# Editing a nanobody against dipicolinate synthase subunit B

The starting design is a 122-residue nanobody that sits against two helical stretches and a neighbouring loop and strand of its target, dipicolinate synthase subunit B from Holdemania. Every structure and binding outcome here is a computed prediction, not a measurement.

Target sequence: MKLLWGMCGSFCNHAAVIEQLTDMVQRWPVTMIVSENTAQLDTRFGTAKERLSQLERLTGKPVMTTLQEAERTGPIDHFDAMVIAPMTATELNKLALGIYDTPVTLAAKALLRNEKPLVLGIASNDFLGLSGANLLRLKQVRHLFFVPFGQDDYVRKPNSLVSDWRLIEATLQAALEDRQIQPLLLEGKGSQ

Starting nanobody: EVQLLESGGGLVQPGGSLRLSCAASGFTFKNYRMSWVRQAPGKGPEWVSGIWGGSDYTYYADSVKGRFTISRDNSKNTLYLQMNSLRAEDTAVYYCAKRFLDLSTGEWGYYRGQGTLVTVSS

Computed backbone of the complex, before any changes:
């Protein structure tokens, strides 16, 4: 199985997602594709240059960062599945509305067009807010599967949903059999 | 503790065949990419072939493509290398290798066994 892995700009979740990526590159060949913010922004969690270098070392392959590179995903590079983790509300909203103007959404379009499983690991403070309608719209789409998620702090961040990153691989394995792993909705966490 | 034990080496004539085995223990074998590395006398190590833990995907150095076949049996925790059409330049000590991430550097490191000697000679 050849796996395409999209990473979006939920920078505080990158370390936990990279832990899962580090294990999963032992099992399958992985190619990375990243959002523009992930490719370009320096944050308190690290520089963009160090981030891209880390992903390249882990996978042994260049990281896709441009629309031109993403265009290869359909006609030239063939992948058996795609994981998008972390996935921000911005990228999810674009995908739900058929807006494919980013590397990650363009690649996702190609995978869905070829009826390949697409695994979404969501993380945003807006998924029980304005983006919630788009989340539910995507839930109805064939070949889309979700890493189980819940409220990460229902007291201080009531609209926030975050995936359990430890369930990415199990979600992918179920998705390859055309199944959504259950339970999808995890018990919420308070700040107490 | 990671343990890798290679076997199946020996003396063989050019054009002959050998099958190398590597018995693995001390880790969940099926979860890890495994590789064969060889070292000819007076030369540095050469990456020969690799196989991913969760798929049939394989890699071969150009020098062995079409002649060597890597495989694994996850139920027996064993890695194999079938070597056909052997040539004198295949003479080397062959090592089974398991990679690990070095957290201090962020780079891949490797565990290796003692190796098994393959000599291709008339």
């Amino acid at each position: 199985m050849k796996l395409l892995w999209g990473m979006c700009g939920s920078f505080c979740n990158h370390a936990a997602v990279i832990e899962q990526l580090t294990d999963m590159v032992q099992r399958w060949p992985v190619t990375m594709i990243v959002s523009e913010n992930t490719a370009q922004l320096d944050t308190r969690f690290g520089t963009a240059k160090e981030r891209l270098s880390q992903l390249e070392r882990l996978t042994g392959k260049p990281v896709m960062t441009t629309l031109q590179e993403a265009e290869r995903t359909g006609p030239i590079d063939h992948f058996d599945a795609m994981v998008i983790a972390p996935m921000t509300a911005t990228e999810l909203n674009k995908l739900a509305l058929g807006i494919y103007d980013t590397p990650v959404t363009l690649a996702a379009k190609a995978l869905l067009r070829n009826e390949k499983p697409l695994v979404l690991g969501i993380a945003s403070n807006d998924f029980l807010g304005l983006s919630g309608a788009n989340l539910l719209r995507l839930k109805q789409v064939r070949h889309l599967f979700f890493v189980p998620f819940g409220q990460d702090d229902y007291v201080r961040k009531p609209n926030s949903l975050v995936s359990d990153w430890r369930l990415i691989e199990a979600t992918l394995q179920a998705a390859l059999e055309d199944r959504q792993i259950q339970p999808l909705l995890l018990e919420g966490k308070g700040s107490q | 503790e990671v343990q890798l034990l290679e076997s199946g080496g020996g003396l063989v004539q050019p054009g002959g065949s050998l099958r190398l085995s590597c018995a693995a223990s001390g880790f969940t074998f099926k979860n890890y990419r495994m590789s064969w590395v060889r070292q000819a006398p007076g030369k540095g190590p050469e990456w020969v072939s690799g196989i991913w833990g969760g798929s049939d995907y394989t890699y071969y150095a150009d020098s062995v493509k079409g002649r060597f076949t890597i495989s694994r049996d996850n139920s027996k925790n064993t890695l194999y290398l079938q070597m056909n059409s052997l040539r004198a330049e295949d003479t080397a000590v062959y090592y089974c290798a398991k990679r690990f991430l070095d957290l201090s550097t962020g780079e891949w490191g490797y565990y290796r066994g003692q190796g098994t000697l393959v000599t291709v000679s008339s």

Residues are numbered sequentially along each chain, not by an antibody scheme. The site centres on the end of a target helix, V25 to R27, and the loop residues W28 and P29 that follow. The nanobody's first binding loop, CDR1, meets target Q26 and R27. In CDR2, W52, G53 and G54 hydrogen-bond around the helix end, while Y57 rests on target M1, K2 and P29. In CDR3, R99 bonds to target V25 and Q26, and L101, G106 and W108 cover a patch running from target T22 across to R57 and L58.

Each trial edits the working design, meaning the best one so far, and is compared with it.

1. Consider R33Q/Y57E. Binder R33 lies against target Q26 and bonds to it through its backbone, and Y57 touches target M1, K2 and P29. Predicted affinity is sharply lowered, so the starting design stays. The variant has no reliable modelled position on the target, and this trial cannot divide the blame between the edits.

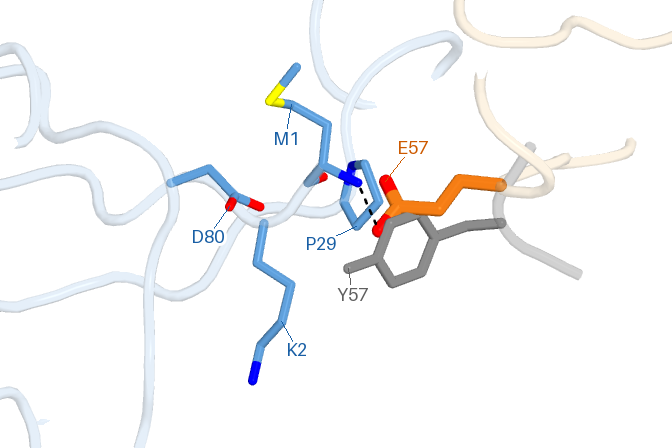
Y57E beside target M1, K2, P29 and D80, with the old side chain in gray, the new one in orange and target residues in blue. Each close-up shows one of several predicted models, with close polar atoms joined by dashes; the discussion ignores those that don't recur across predictions.

2. R33Q/L101W pairs the same edit beside target Q26 with a change to L101, which touches target T22 and L58. The predicted binding outlook is positive, and both edits enter the working design. Q33 keeps the arginine's contacts, while W101 keeps the leucine's and adds target Q54 and R57. Binder W52 gains a hydrogen bond to target W28, and R99 trades its side-chain bond to target Q26 for a backbone one. The broad tryptophan ring plausibly spans the helices better, though neither edit is tested alone.

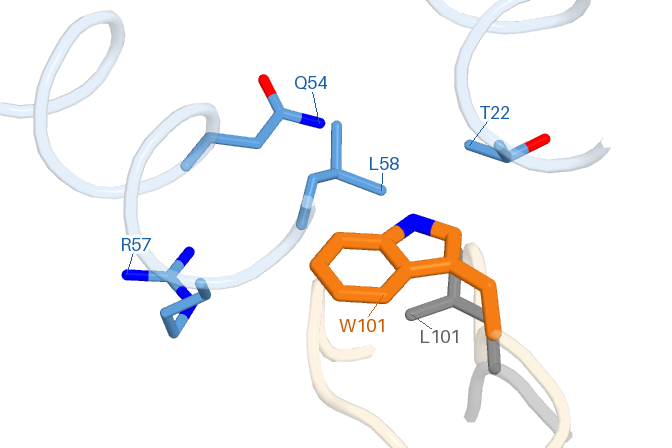
L101W with target T22, Q54, R57 and L58.

3. In N31K/G109L, the old asparagine bonds through its backbone to target R27, and the glycine has no lasting contact with the target. Versus the working design, the variant is predicted to bind better, and both edits are kept. K31 makes the same bond, and L109 likewise finds no stable partner. Binder R99 regains its side-chain bond to target Q26, but the edited residues' own contacts do not explain the gain.

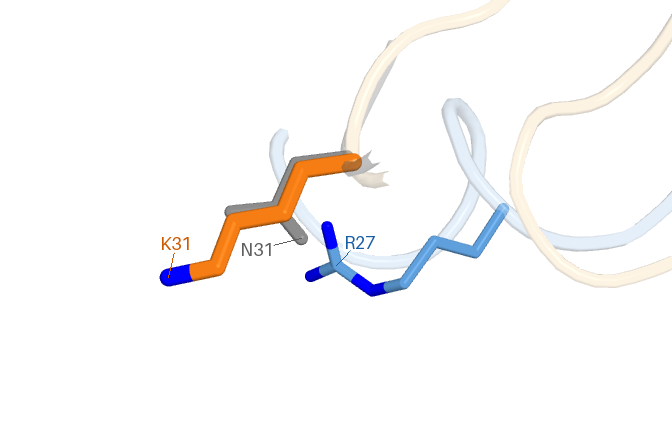
N31K next to target R27.

4. Take W52Y/R99T. Binder W52 lies on target R27, W28 and P29 and hydrogen-bonds to the backbone of V25 and W28, while binder R99 bonds to target Q26 and the V25 backbone. Computed affinity is lowered, and the edits are dropped. Y52 retains the packing without the hydrogen bonds, and T99 holds target Q26 only through its own backbone. Either loss could account for the decline.

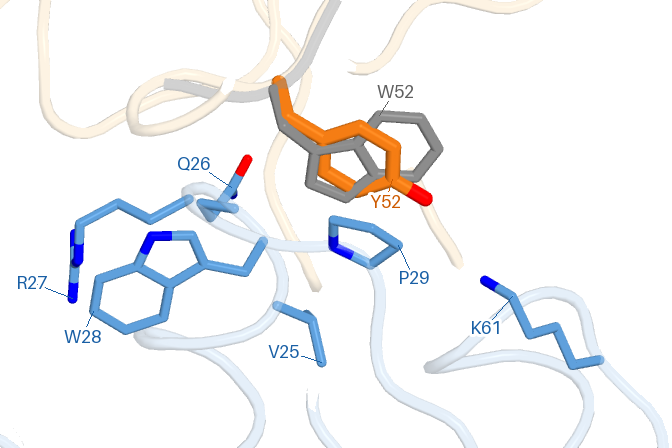
W52Y with target V25, Q26, R27, W28, P29 and K61.

5. W108Q replaces a tryptophan that presses against target V25, Q26 and L58 and bonds to the backbone of R57 and L58. The modelled outlook is strongly negative, so W108 stays. No dependable binding pose emerges. Glutamine can donate hydrogen bonds too, but it probably cannot replace a large ring over the target's valine and leucine.

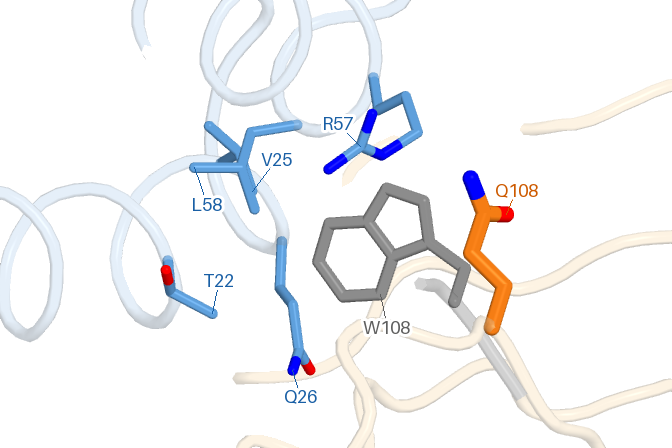
W108Q among target T22, V25, Q26, R57 and L58.

6. Y57E, now alone, changes the tyrosine resting on target M1, K2 and P29. It is predicted to bind better than the working design and is carried forward. E57 still touches K2 and P29 and adds a hydrogen bond to the M1 backbone, which may outweigh having the negative charge of target D80 nearby. The working design now contains both edits from trial 1, so their effect appears to depend on the surrounding sequence.

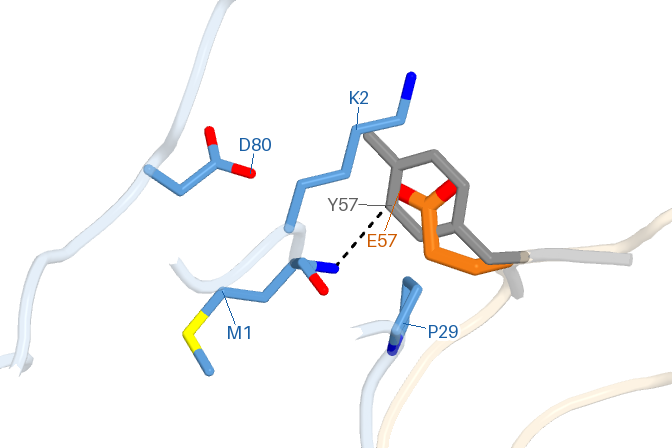
Y57E with target M1, K2, P29 and D80.

7. Consider E57D/E107I. Binder E57 contacts target M1, K2 and P29, and E107 leans on target R57 and forms a salt bridge with it. Predicted affinity is about unchanged, and the working design stands. D57 gains a salt bridge to target K2, and binder S55 bonds to the M1 backbone, but I107 only grazes R57. The gains and losses may cancel, or each may matter little.

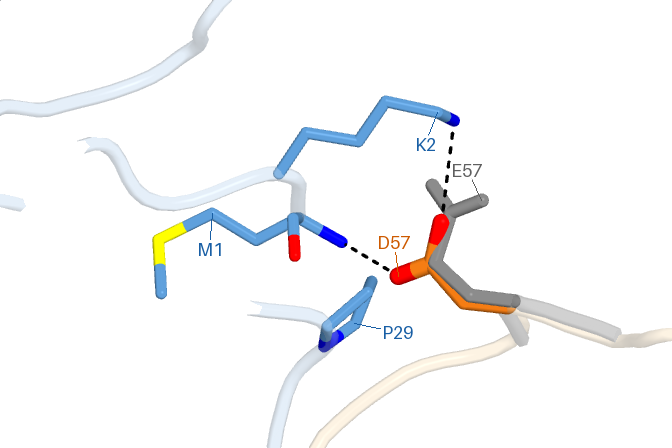
E57D beside target M1, K2 and P29.

8. R99T by itself removes the arginine that bonds to target Q26 and the backbone of V25. The computed outlook is strongly negative, and R99 is retained. Only the bond from the binder's backbone to Q26 survives, probably because threonine is too short to reach the arginine's partners. The penalty is larger than in trial 4, which also included W52Y and began from an earlier design, and the contacts do not say why.

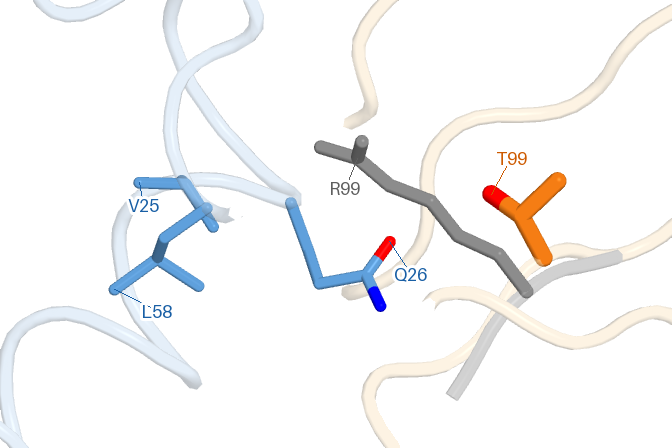
R99T with target V25, Q26 and L58.

9. W108F puts another aromatic residue in place of the tryptophan contacting target V25, Q26, R57 and L58. The variant is expected to bind far worse and is set aside. F108 still touches V25 and L58 but loses Q26 and the hydrogen bonds to the target backbone, and binder W101 loses target Q54. Together with W108Q, this suggests that the position needs both a broad ring and a hydrogen-bond donor.

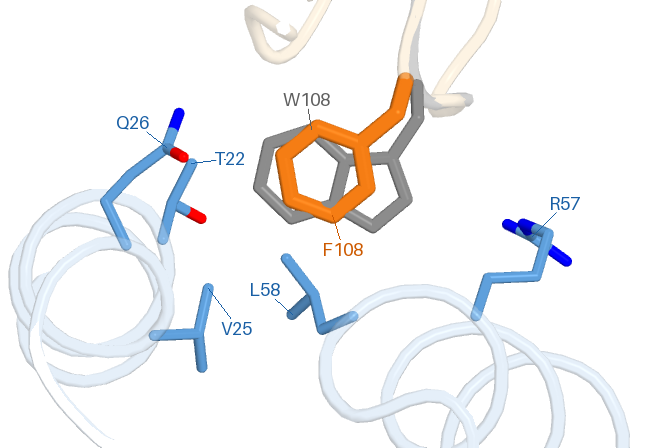
W108F among target T22, V25, Q26, R57 and L58.

10. Take S55I, at a serine that only brushes target M1, R27, W28 and P29. Modelled affinity falls steeply, so the serine stays. I55 settles against M1 and P29, but binder G54 loses its bond to target W28, and E57 loses its packing on target K2 and P29. The bulkier, branched side chain seems to win its contacts by displacing its neighbours.

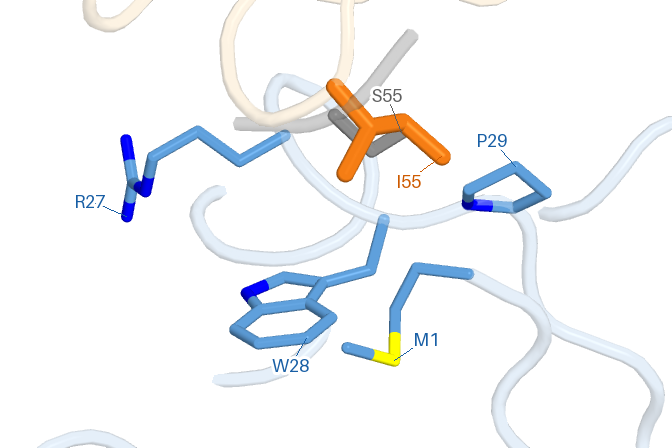
S55I with target M1, R27, W28 and P29.

11. W52L/E57K changes the tryptophan bonded to target V25 and W28 and reverses the charge of the glutamate beside target M1, K2 and P29. The predicted outlook is strongly negative, and neither edit is kept. The variant cannot be placed on the target with confidence. Leucine has no side-chain donor, and lysine might be repelled by target K2, but both explanations are conjecture.

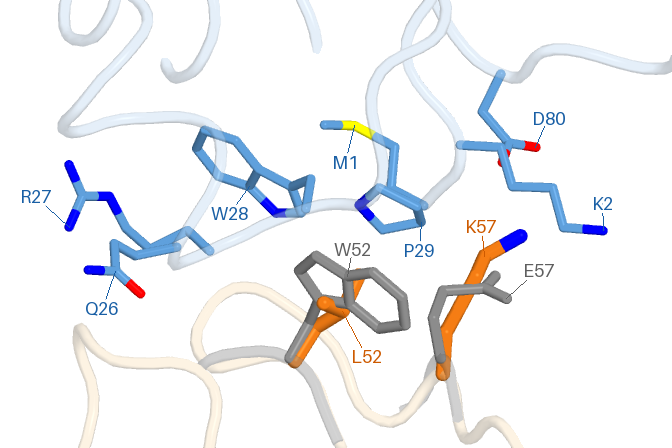
W52L/E57K laid onto the earlier design's pose, with target M1, K2, Q26, R27, W28, P29 and D80.

12. W52L/R99T replaces side chains that bond to the backbone of target V25 and also engage Q26 through P29. Versus the working design, it is predicted to bind far worse and is discarded. L52 packs against target R27, W28 and P29 without hydrogen bonds, and T99 hardly reaches Q26. Binder Q33 loses its packing on Q26, and G54 its bonds to R27 and W28. Since R99T alone is already very costly, the leucine's share is unclear.

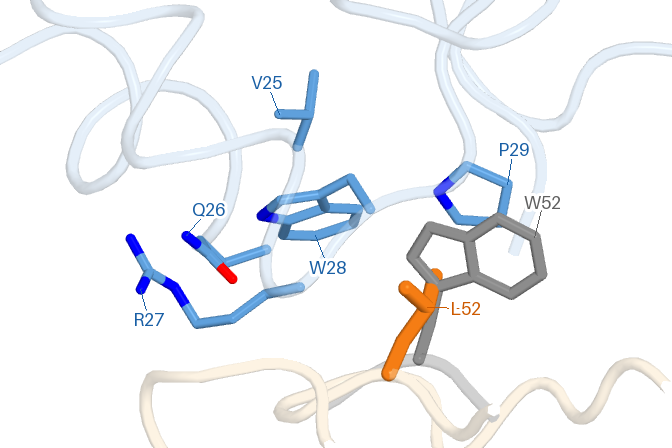
W52L beside target V25, Q26, R27, W28 and P29.

13. Consider G106A, at a glycine whose backbone bonds to target R57. Expected affinity is neither clearly raised nor lowered, so G106 remains. A106 keeps the bond and adds contact with target Q54. There seems to be room for a methyl group here, but little reward for it.

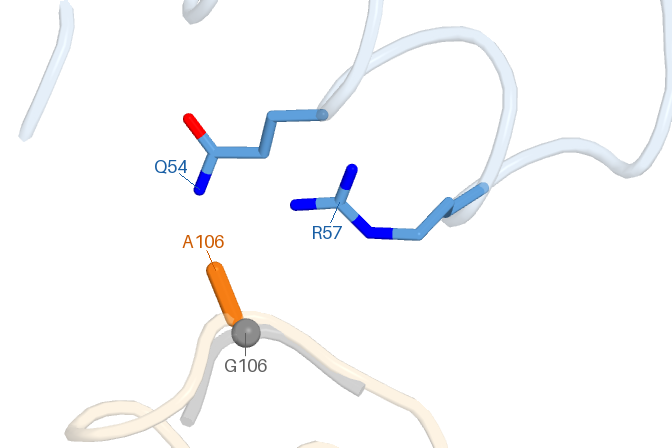
G106A with target Q54 and R57.

14. R99E/E107Y alters the arginine bonded to target V25 and Q26 and the glutamate paired with target R57. The modelled outlook is strongly negative, and both edits are dropped. No convincing pose is found. Glutamate cannot donate a hydrogen bond to a backbone carbonyl as arginine can, which makes R99E the likelier cause, though it is not isolated here.

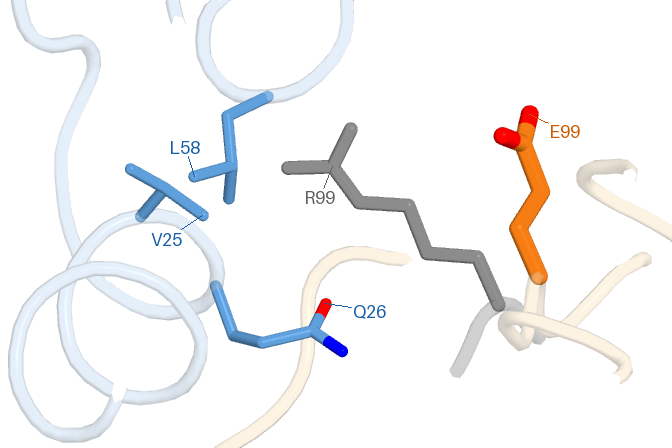
R99E, with the variant laid onto the earlier design's pose beside target V25, Q26 and L58.

15. W52Y/G53Q edits the tryptophan lying on target R27, W28 and P29 and the glycine that bonds backbone to backbone with target Q26. The pair is predicted to bind far worse and is not adopted. Its placement is too uncertain to read contacts from. Tyrosine lost the tryptophan's hydrogen bonds in trial 4, and a side chain at binder position 53 may also crowd the close approach to the helix.

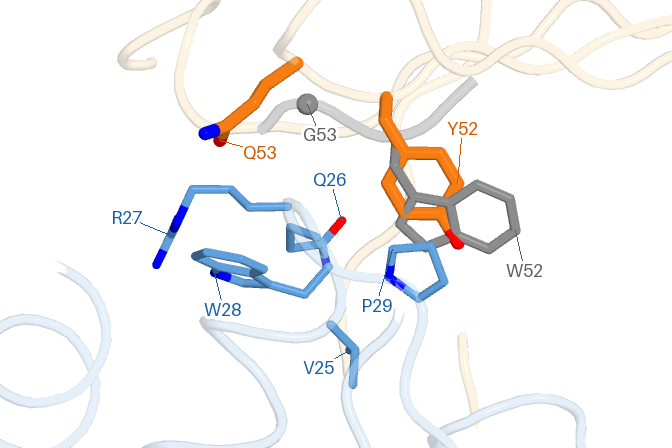
W52Y/G53Q with target V25, Q26, R27, W28 and P29.

16. Take E107M, which removes the glutamate's salt bridge to target R57. Computed affinity stays about level, and the working design keeps E107. M107 makes only glancing contact with R57. As with the isoleucine in trial 7, the bridge appears dispensable, perhaps because water competes well for these charges.

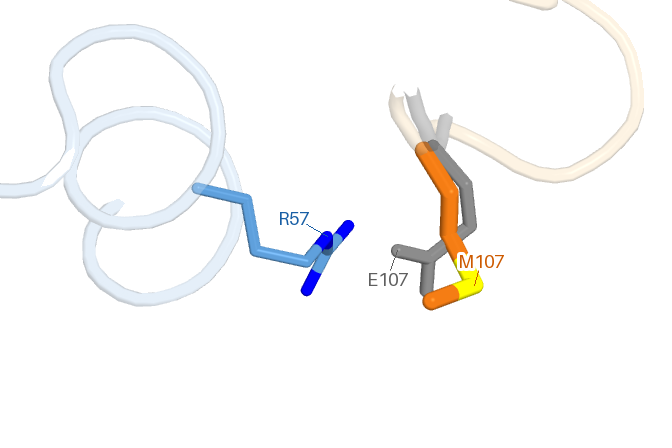
E107M next to target R57.

17. R99Q puts a neutral polar residue in place of the arginine bonded to target V25 and Q26. The predicted outlook is negative, so the arginine stays. Q99 keeps only its backbone bond to Q26, and binder W101 loses contact with target Q54. Glutamine costs less than threonine alone did, but it too seems to lack the reach and geometry of arginine's donor groups.

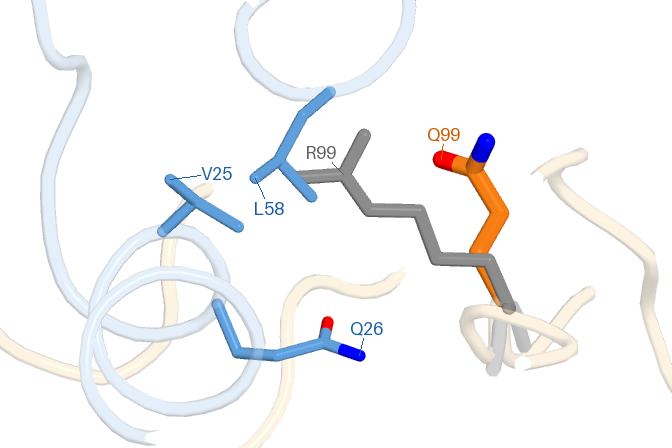
R99Q with target V25, Q26 and L58.

18. K31W/G54F changes residues that bind through their backbones, K31 to target R27 and G54 to target R27 and W28. Versus the working design, the variant is expected to bind far worse and is left behind. It has no trustworthy modelled pose. A ring in place of glycine may obstruct or reshape CDR2, although K31W could also contribute.

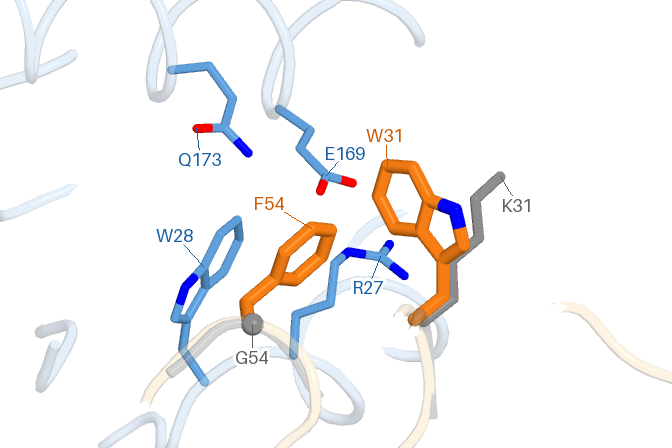
K31W/G54F laid onto the earlier design's pose, with target R27, W28, E169 and Q173.

The best design overall is the one from trial 6, carrying N31K/R33Q/Y57E/L101W/G109L. It is predicted to bind far better than the starting design, and its interface is modelled with confidence.

Final nanobody: EVQLLESGGGLVQPGGSLRLSCAASGFTFKKYQMSWVRQAPGKGPEWVSGIWGGSDETYYADSVKGRFTISRDNSKNTLYLQMNSLRAEDTAVYYCAKRFWDLSTGEWLYYRGQGTLVTVSS

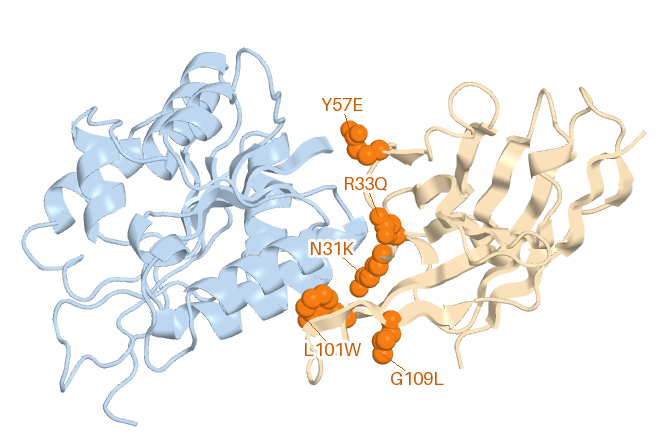
The whole final complex, with the target in pale blue, the binder in pale orange and the side chains that differ from the start as orange spheres.

Against this target, the predictions favor a binder that hydrogen-bonds to the backbone around V25 to W28 and covers the neighbouring patch around L58. Binder R99 and W108 have the clearest support: position 99 needs a long hydrogen-bond donor, and position 108 a large ring with a donor of its own. W52 appears to play a similar part, and W101 offers broad packing between the helices, though both are tested only in paired edits. In the later background, binder position 57 favors an acidic residue near target M1 and K2. Positions 106 and 107 tolerate the modest changes G106A and E107M.

The predictions argue against shortening R99, shrinking W52 or W108, and adding bulk at S55, and less directly against replacing G53 or G54. They favor added contact only where it leaves the hydrogen bonds to the target's backbone intact.